# Side-chain substitutions in a nanobody designed against a Trichococcus protein

The target is a protein kinase domain-containing protein from Trichococcus.

Target sequence, possibly a single domain: MNLFAVTEVLNEEGISHRSISPTSLRLDWLIDGASRPVIVFDLKANRITPMSDHKYMPKQDKERLRSIVRRCKLKNVH

Starting nanobody, numbered sequentially rather than by an antibody scheme: QVQLQESGGGLVQPGGSLRLSCAASGDLSDVDAMGWYRQAPGHQRELVAVKFSDGTTKYTESVKGRFTISRDNARKMVYLQMNSLKPEDTAVYYCNADLFYETDGGLTYYEYWGQGTQVTVSS

Backbone model:
Amino acid sequence: MNLFAVTEVLNEEGISHRSISPTSLRLDWLIDGASRPVIVFDLKANRITPMSDHKYMPKQDKERLRSIVRRCKLKNVH
Amino acid sequence: QVQLQESGGGLVQPGGSLRLSCAASGDLSDVDAMGWYRQAPGHQRELVAVKFSDGTTKYTESVKGRFTISRDNARKMVYLQMNSLKPEDTAVYYCNADLFYETDGGLTYYEYWGQGTQVTVSS
Repeated sequence: MNLFAVTEVLNEEGISHRSISPTSLRLDWLIDGASRPVIVFDLKANRITPMSDHKYMPKQDKERLRSIVRRCKLKNVH
Repeated sequence: QVQLQESGGGLVQPGGSLRLSCAASGDLSDVDAMGWYRQAPGHQRELVAVKFSDGTTKYTESVKGRFTISRDNARKMVYLQMNSLKPEDTAVYYCNADLFYETDGGLTYYEYWGQGTQVTVSS
């Protein structure tokens, strides 16, 4: 996946993120009033890996992650 | 783990047809999407067609009306029917699969690729 396409989707969704390497993003979620790191998005491997706080994400936000990855994939077409 | 094997590439004249096949093996229970990408020399790999588990299908604009993606879940196959081929369609074509799993550790996403099959459209 393309860094520009992924960050554009994340910004449109209002999802906090930061680069942790040239090819990796960390996604942060507001959980119980605190911003918590939940996901590493590895753009080189095209992989999402959960961090320890991922288990505290609401179910609807986990389903939202699936939608976001689909949007990133389709945005690279256009 | 998923393994993908493409076949059906070759040399064809402009206006001709080819059918690409992709055989999938391994644990396919969590496959979210299967599709085809292509890469011409000096270009980035681009999506050609994708079929999601909910039946949603997308094509890149340059192939709409000419290419059809289909999936045979019983045979664990995905196909790309390529009609009215043009020289611009010349590329290596890759099969691709996306998986989401939820484990005790959380939601995980993986992407798998085939080795590629060459399609050459030349007069």

All structures and effects are computed rather than measured, each effect coming from a comparison of predicted interfaces.

## 1. Positions 56 and 100

The first design places serine at the nanobody's Thr56 (CDR2) and tyrosine at Phe100 (CDR3). Predicted binding is reduced relative to its parent, the starting sequence. Thr56 has no stable contact, whereas Phe100 lies against the target's helical Arg66 and Val69. The variant cannot be placed reliably, and neither substitution can be singled out.

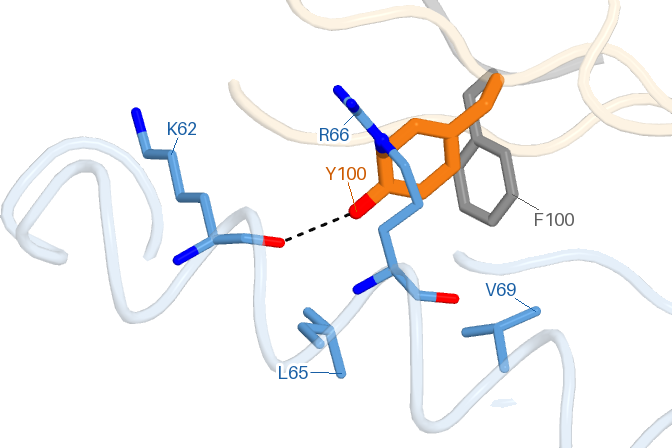
Tyrosine in place of Phe100 near target Arg66 and Val69, with the old side chain gray, the new one orange and target residues blue. Here and below, any dashes link polar atoms that lie close in one sampled model; the text counts only contacts that most of the models share.

## 2. Positions 107 and 109

With phenylalanine in place of both Leu107 and Tyr109 in CDR3, predicted binding is essentially unchanged. Position 107 keeps target Leu65 and adds His54. Phe109 still touches target Met1, Asn46, Ile48 and Val69, but loses Arg47 and a backbone hydrogen bond with Ile48. The tyrosine hydroxyl appears dispensable in this pairing. The parent is retained.

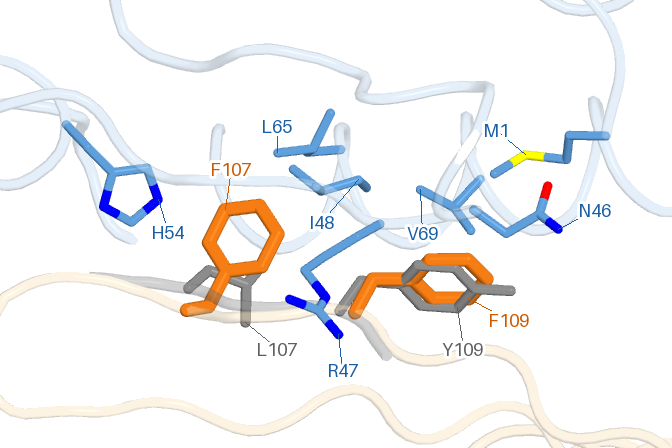
Phenylalanines at 107 and 109, with target Met1, Ile48, His54, Leu65 and Val69.

## 3. Positions 96 and 109

Aspartate in place of Asn96 (CDR3), together with leucine in place of Tyr109, is disfavored by the calculation. In the parent, Asn96 hydrogen-bonds to target Lys73. Aspartate could in principle pair with that lysine, while leucine offers less surface than tyrosine, but the model is too uncertain to show either effect.

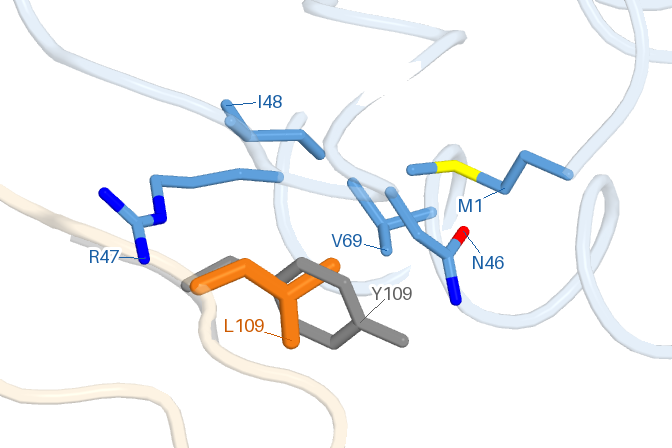
Leucine in place of Tyr109, with target Met1, Ile48 and Val69.

## 4. Position 109

Glutamine alone in place of Tyr109 weakens the modelled interaction. No dependable binding geometry emerges, but a flexible polar amide is probably a poor replacement for a ring lying against target Met1, Ile48 and Val69.

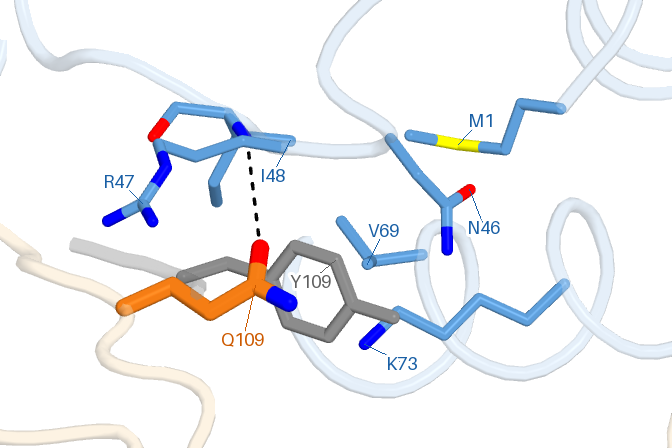
Glutamine in place of Tyr109, with target Met1, Ile48 and Val69.

## 5. Positions 96 and 100

This design has leucine in place of Asn96 and asparagine in place of Phe100, and predicted binding is reduced. Leucine cannot hydrogen-bond to target Lys73, and asparagine offers Val69 little nonpolar surface. Either could matter, as the complex is not reliably resolved.

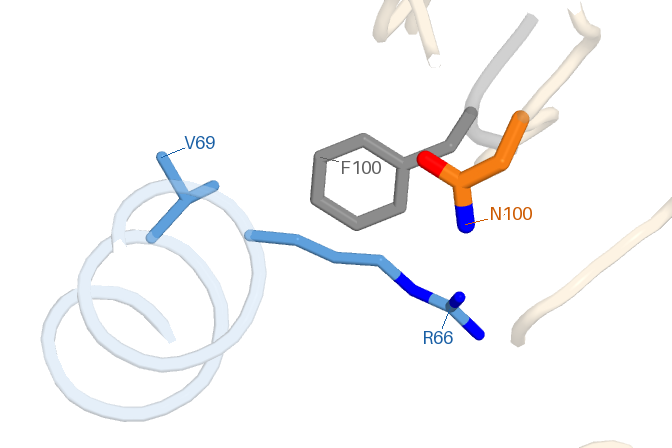
Asparagine in place of Phe100, with target Arg66 and Val69.

## 6. Position 56

The calculation disfavors tryptophan in place of Thr56. The threonine has no persistent target contact to lose, and the variant's placement is uncertain. The bulky ring may disturb CDR2, but the contacts do not explain the result.

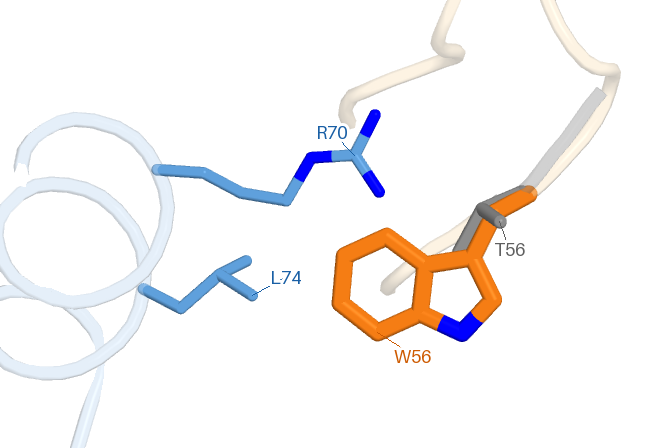
Tryptophan in place of Thr56, laid onto the parent's pose, with target Arg70 and Leu74.

## 7. Position 107

Isoleucine in place of Leu107 leaves predicted binding about the same. The side chain trades target Leu65 for His54 and Lys62, suggesting that this position tolerates several hydrophobic shapes. The starting sequence remains the parent.

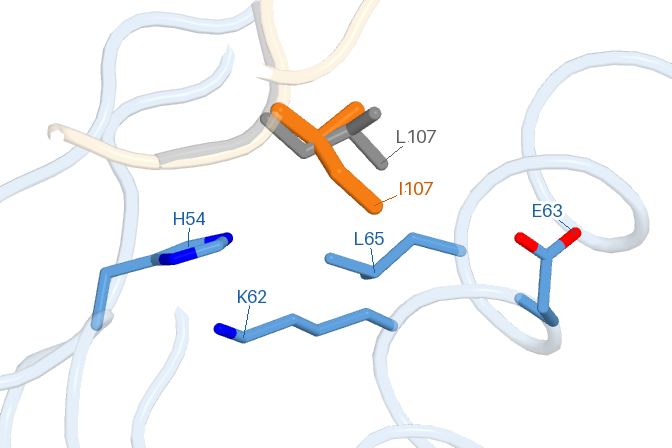
Isoleucine in place of Leu107, with target His54, Lys62 and Leu65.

## 8. Positions 108 and 110

With serine in place of Thr108 and glutamine in place of Tyr110, both in CDR3, the modelled interaction gets stronger. Serine, like threonine, only grazes target Ile48 and Pro50. Gln110 brushes target Asn46 and Arg47, where tyrosine rested against Arg47, and the nanobody's Glu111 loses its salt bridge to target Lys73. These contacts do not account for the gain. Both substitutions enter the new parent.

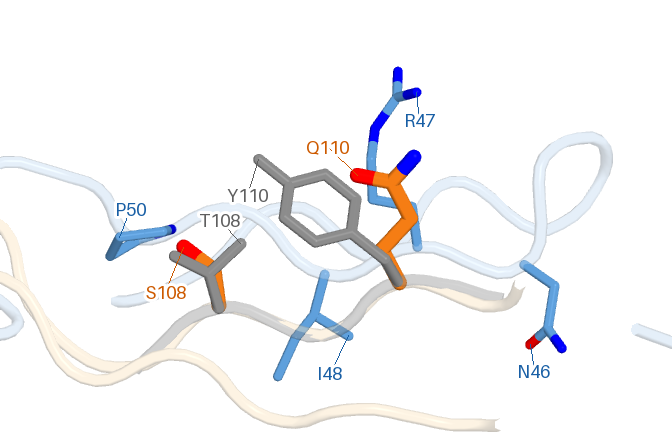
Serine at 108 and glutamine at 110, with target Asn46, Arg47, Ile48 and Pro50.

## 9. Position 106

Phenylalanine in place of Gly106 in CDR3 improves predicted binding. Glycine scarcely reaches target Pro50 and His54, whereas the ring lies against Pro50, Ser52, His54 and Lys55, at the junction of a strand and a helix. The nanobody's Gly105 backbone also gains hydrogen bonds to target His54 and Lys62. Covering this previously little-used surface probably explains the gain, and Phe106 is carried forward.

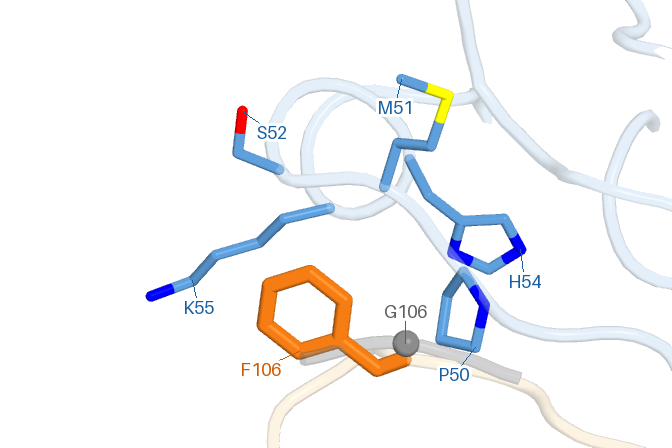
Phenylalanine in place of Gly106, with target Pro50, Ser52, His54 and Lys55.

## 10. Position 100

Tyrosine in place of Phe100, now on its own, makes the modelled interaction much weaker. It keeps target Arg66 and hydrogen-bonds to the backbone of Lys62 and Arg66, but leaves Val69. The nanobody's Asp30 and Glu102 lose salt bridges to that arginine, although Asp32 gains one. Accommodating the hydroxyl seems to cost more in nonpolar contact than its hydrogen bonds return.

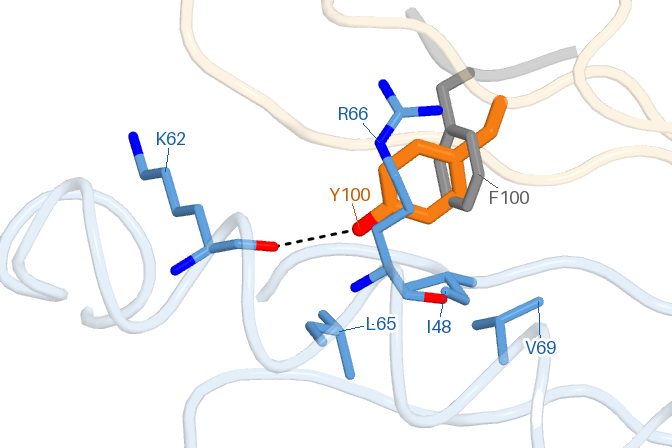
Tyrosine in place of Phe100, with target Lys62, Arg66 and Val69.

## 11. Positions 106 and 111

Predicted binding is reduced by glutamine in place of Phe106 combined with proline in place of Glu111 (CDR3). Gln106 keeps target Pro50 and Lys55 and hydrogen-bonds to the Met51 backbone, but gives up Ser52 and His54. Pro111 touches target Asn46 and Arg47 without glutamate's hydrogen bond to Asn46. Either loss could contribute.

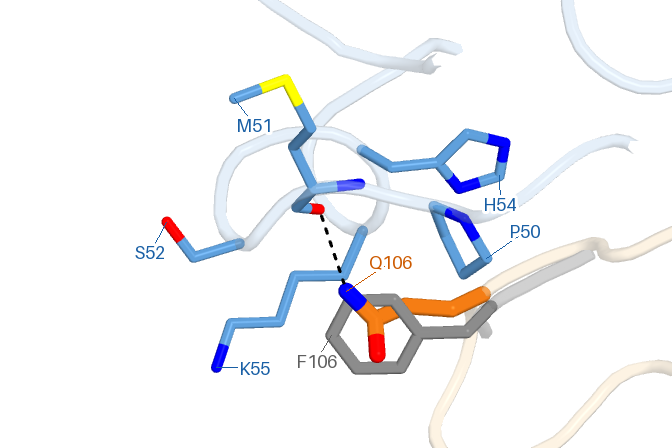
Glutamine in place of Phe106, with target Pro50, Met51, Ser52, His54 and Lys55.

## 12. Positions 32 and 111

Glutamate in place of Asp32 (CDR1), with glutamine in place of Glu111, is favored by the calculation. Glu32 preserves the parent's salt bridge to target Arg70. Gln111 still lies against target Asn46, and their hydrogen bond now runs between backbones, while neighboring Gln110 gains one to the target's Ala45 backbone. Closer pairing with this target strand may outweigh polar contacts lost elsewhere, though the substitutions are not tested separately. Both pass into the parent.

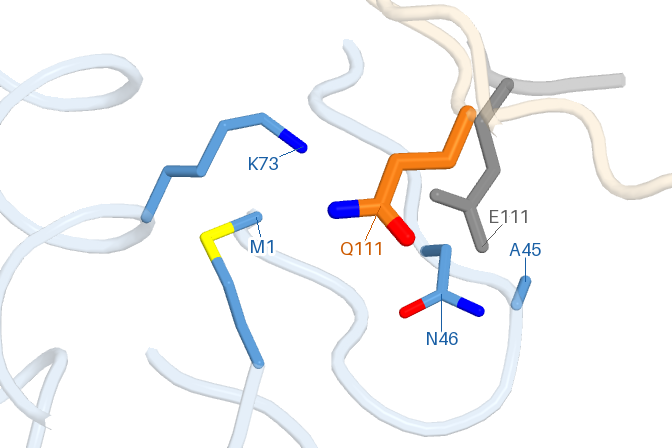
Glutamine in place of Glu111, with target Ala45 and Asn46.

## 13. Positions 52 and 106

Given tryptophan in place of Phe52 (CDR2) and alanine in place of Phe106, the modelled interaction gets far weaker. Trp52 retains the contacts with target Arg70, Lys73 and Leu74. Ala106 touches target Pro50 and Met57 but loses Ser52, His54 and Lys55. The missing ring is the likelier cause, although tryptophan may carry its own cost.

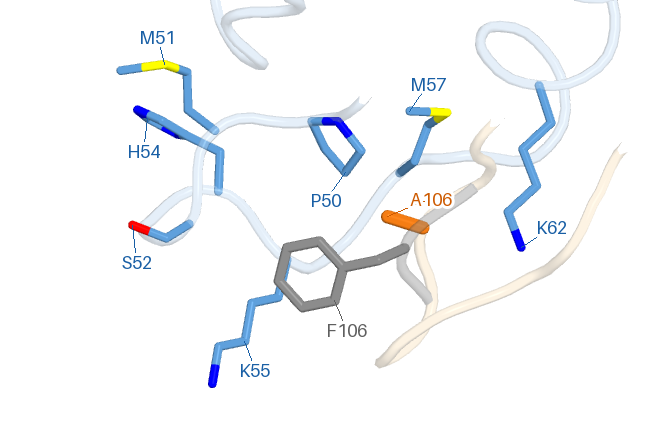
Alanine in place of Phe106, with target Pro50, Ser52, His54, Lys55 and Met57.

## 14. Positions 30 and 99

Isoleucine in place of both Asp30 (CDR1) and Leu99 (CDR3) leaves predicted binding largely unchanged. Position 30 loses its salt bridge to target Arg66, perhaps offset by Glu32 now leaning against that arginine. Neither side chain at 99 engages the target consistently. The parent stands.

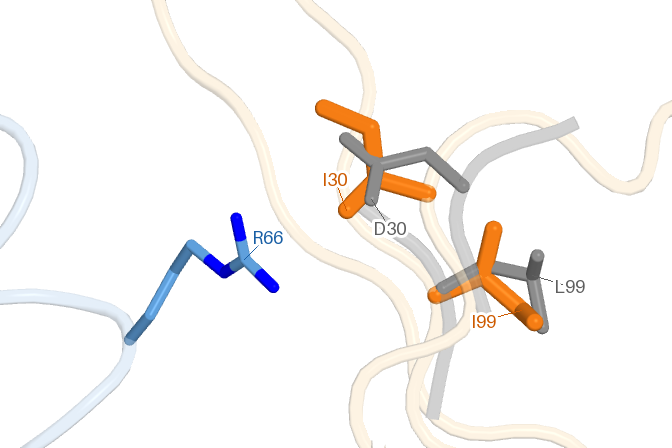
Isoleucines at 30 and 99, with target Arg66.

## 15. Position 109

Isoleucine in place of Tyr109 is strongly disfavored by the calculation. It keeps the backbone hydrogen bond with target Ile48 and still touches Ile48 and Val69, but no longer reaches Met1 or Arg47. Since phenylalanine is tolerated in design 2, the site seems to need a broad aromatic ring, not merely a hydrophobic group.

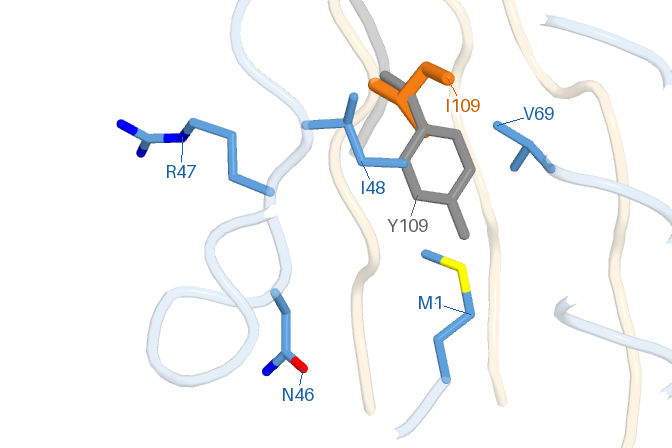
Isoleucine in place of Tyr109, with target Met1, Arg47, Ile48 and Val69.

## 16. Positions 106 and 108

Restoring glycine in place of Phe106 and threonine in place of Ser108 sharply reduces predicted binding. Gly106 only skims target Pro50 and His54, Thr108 loosens serine's contact with Pro50, and the nanobody's Gly105 loses its backbone hydrogen bond to target Lys62. This agrees with the role of Phe106 in design 9, though threonine may contribute.

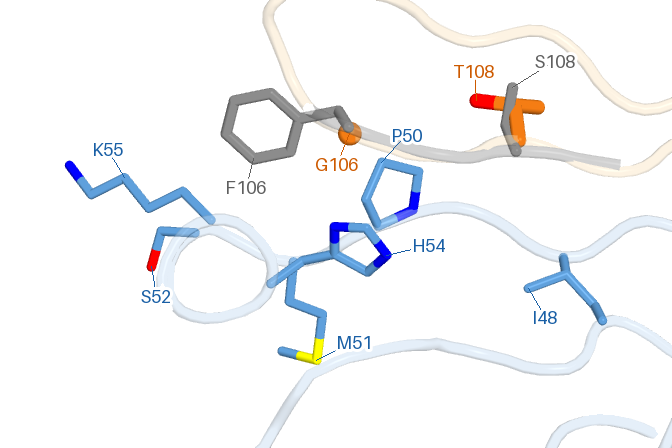
Glycine at 106 and threonine at 108, with target Ile48, Pro50, Ser52, His54 and Lys55.

## The resulting design and the target's preferences

Design 12 is the best overall, carrying Glu32, Phe106, Ser108, Gln110 and Gln111. Its predicted binding is greatly improved over the start, and its modelled interface is moderately confident.

Final sequence: QVQLQESGGGLVQPGGSLRLSCAASGDLSDVEAMGWYRQAPGHQRELVAVKFSDGTTKYTESVKGRFTISRDNARKMVYLQMNSLKPEDTAVYYCNADLFYETDGFLSYQQYWGQGTQVTVSS

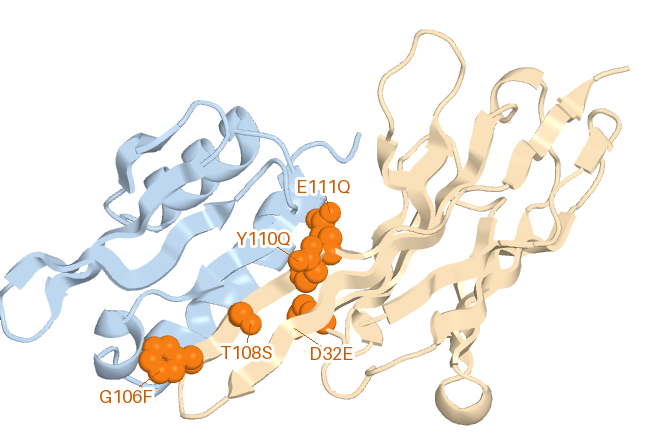
The final complex, with the target pale blue, the nanobody pale orange and side chains that differ from the start as orange spheres.

The predictions favor aromatic rings at key CDR3 positions: phenylalanine at 100 against target Arg66 and Val69, phenylalanine at 106 over target Pro50, Ser52, His54 and Lys55, and tyrosine, or perhaps phenylalanine, at 109 against target Met1, Ile48 and Val69. Serine at 108 and glutamines at 110 and 111 are favored in the combinations tried, the glutamines hydrogen-bonding around target Asn46. Position 107 tolerates varied hydrophobic residues.

The target's basic helix is met by acidic and polar partners, whose individual contributions are not isolated: Glu32 and Asp54 pair with Arg70, and Tyr37, Asn96 and Asp98 with Lys73. The nanobody's Phe52 covers the same helix, while its Asp30 appears replaceable.

The calculations argue against small or polar residues at 106, nonaromatic residues at 109, tyrosine at 100 and tryptophan at 56. At 100 and 106, designs that exchange ring contact for new hydrogen bonds are predicted to bind less well.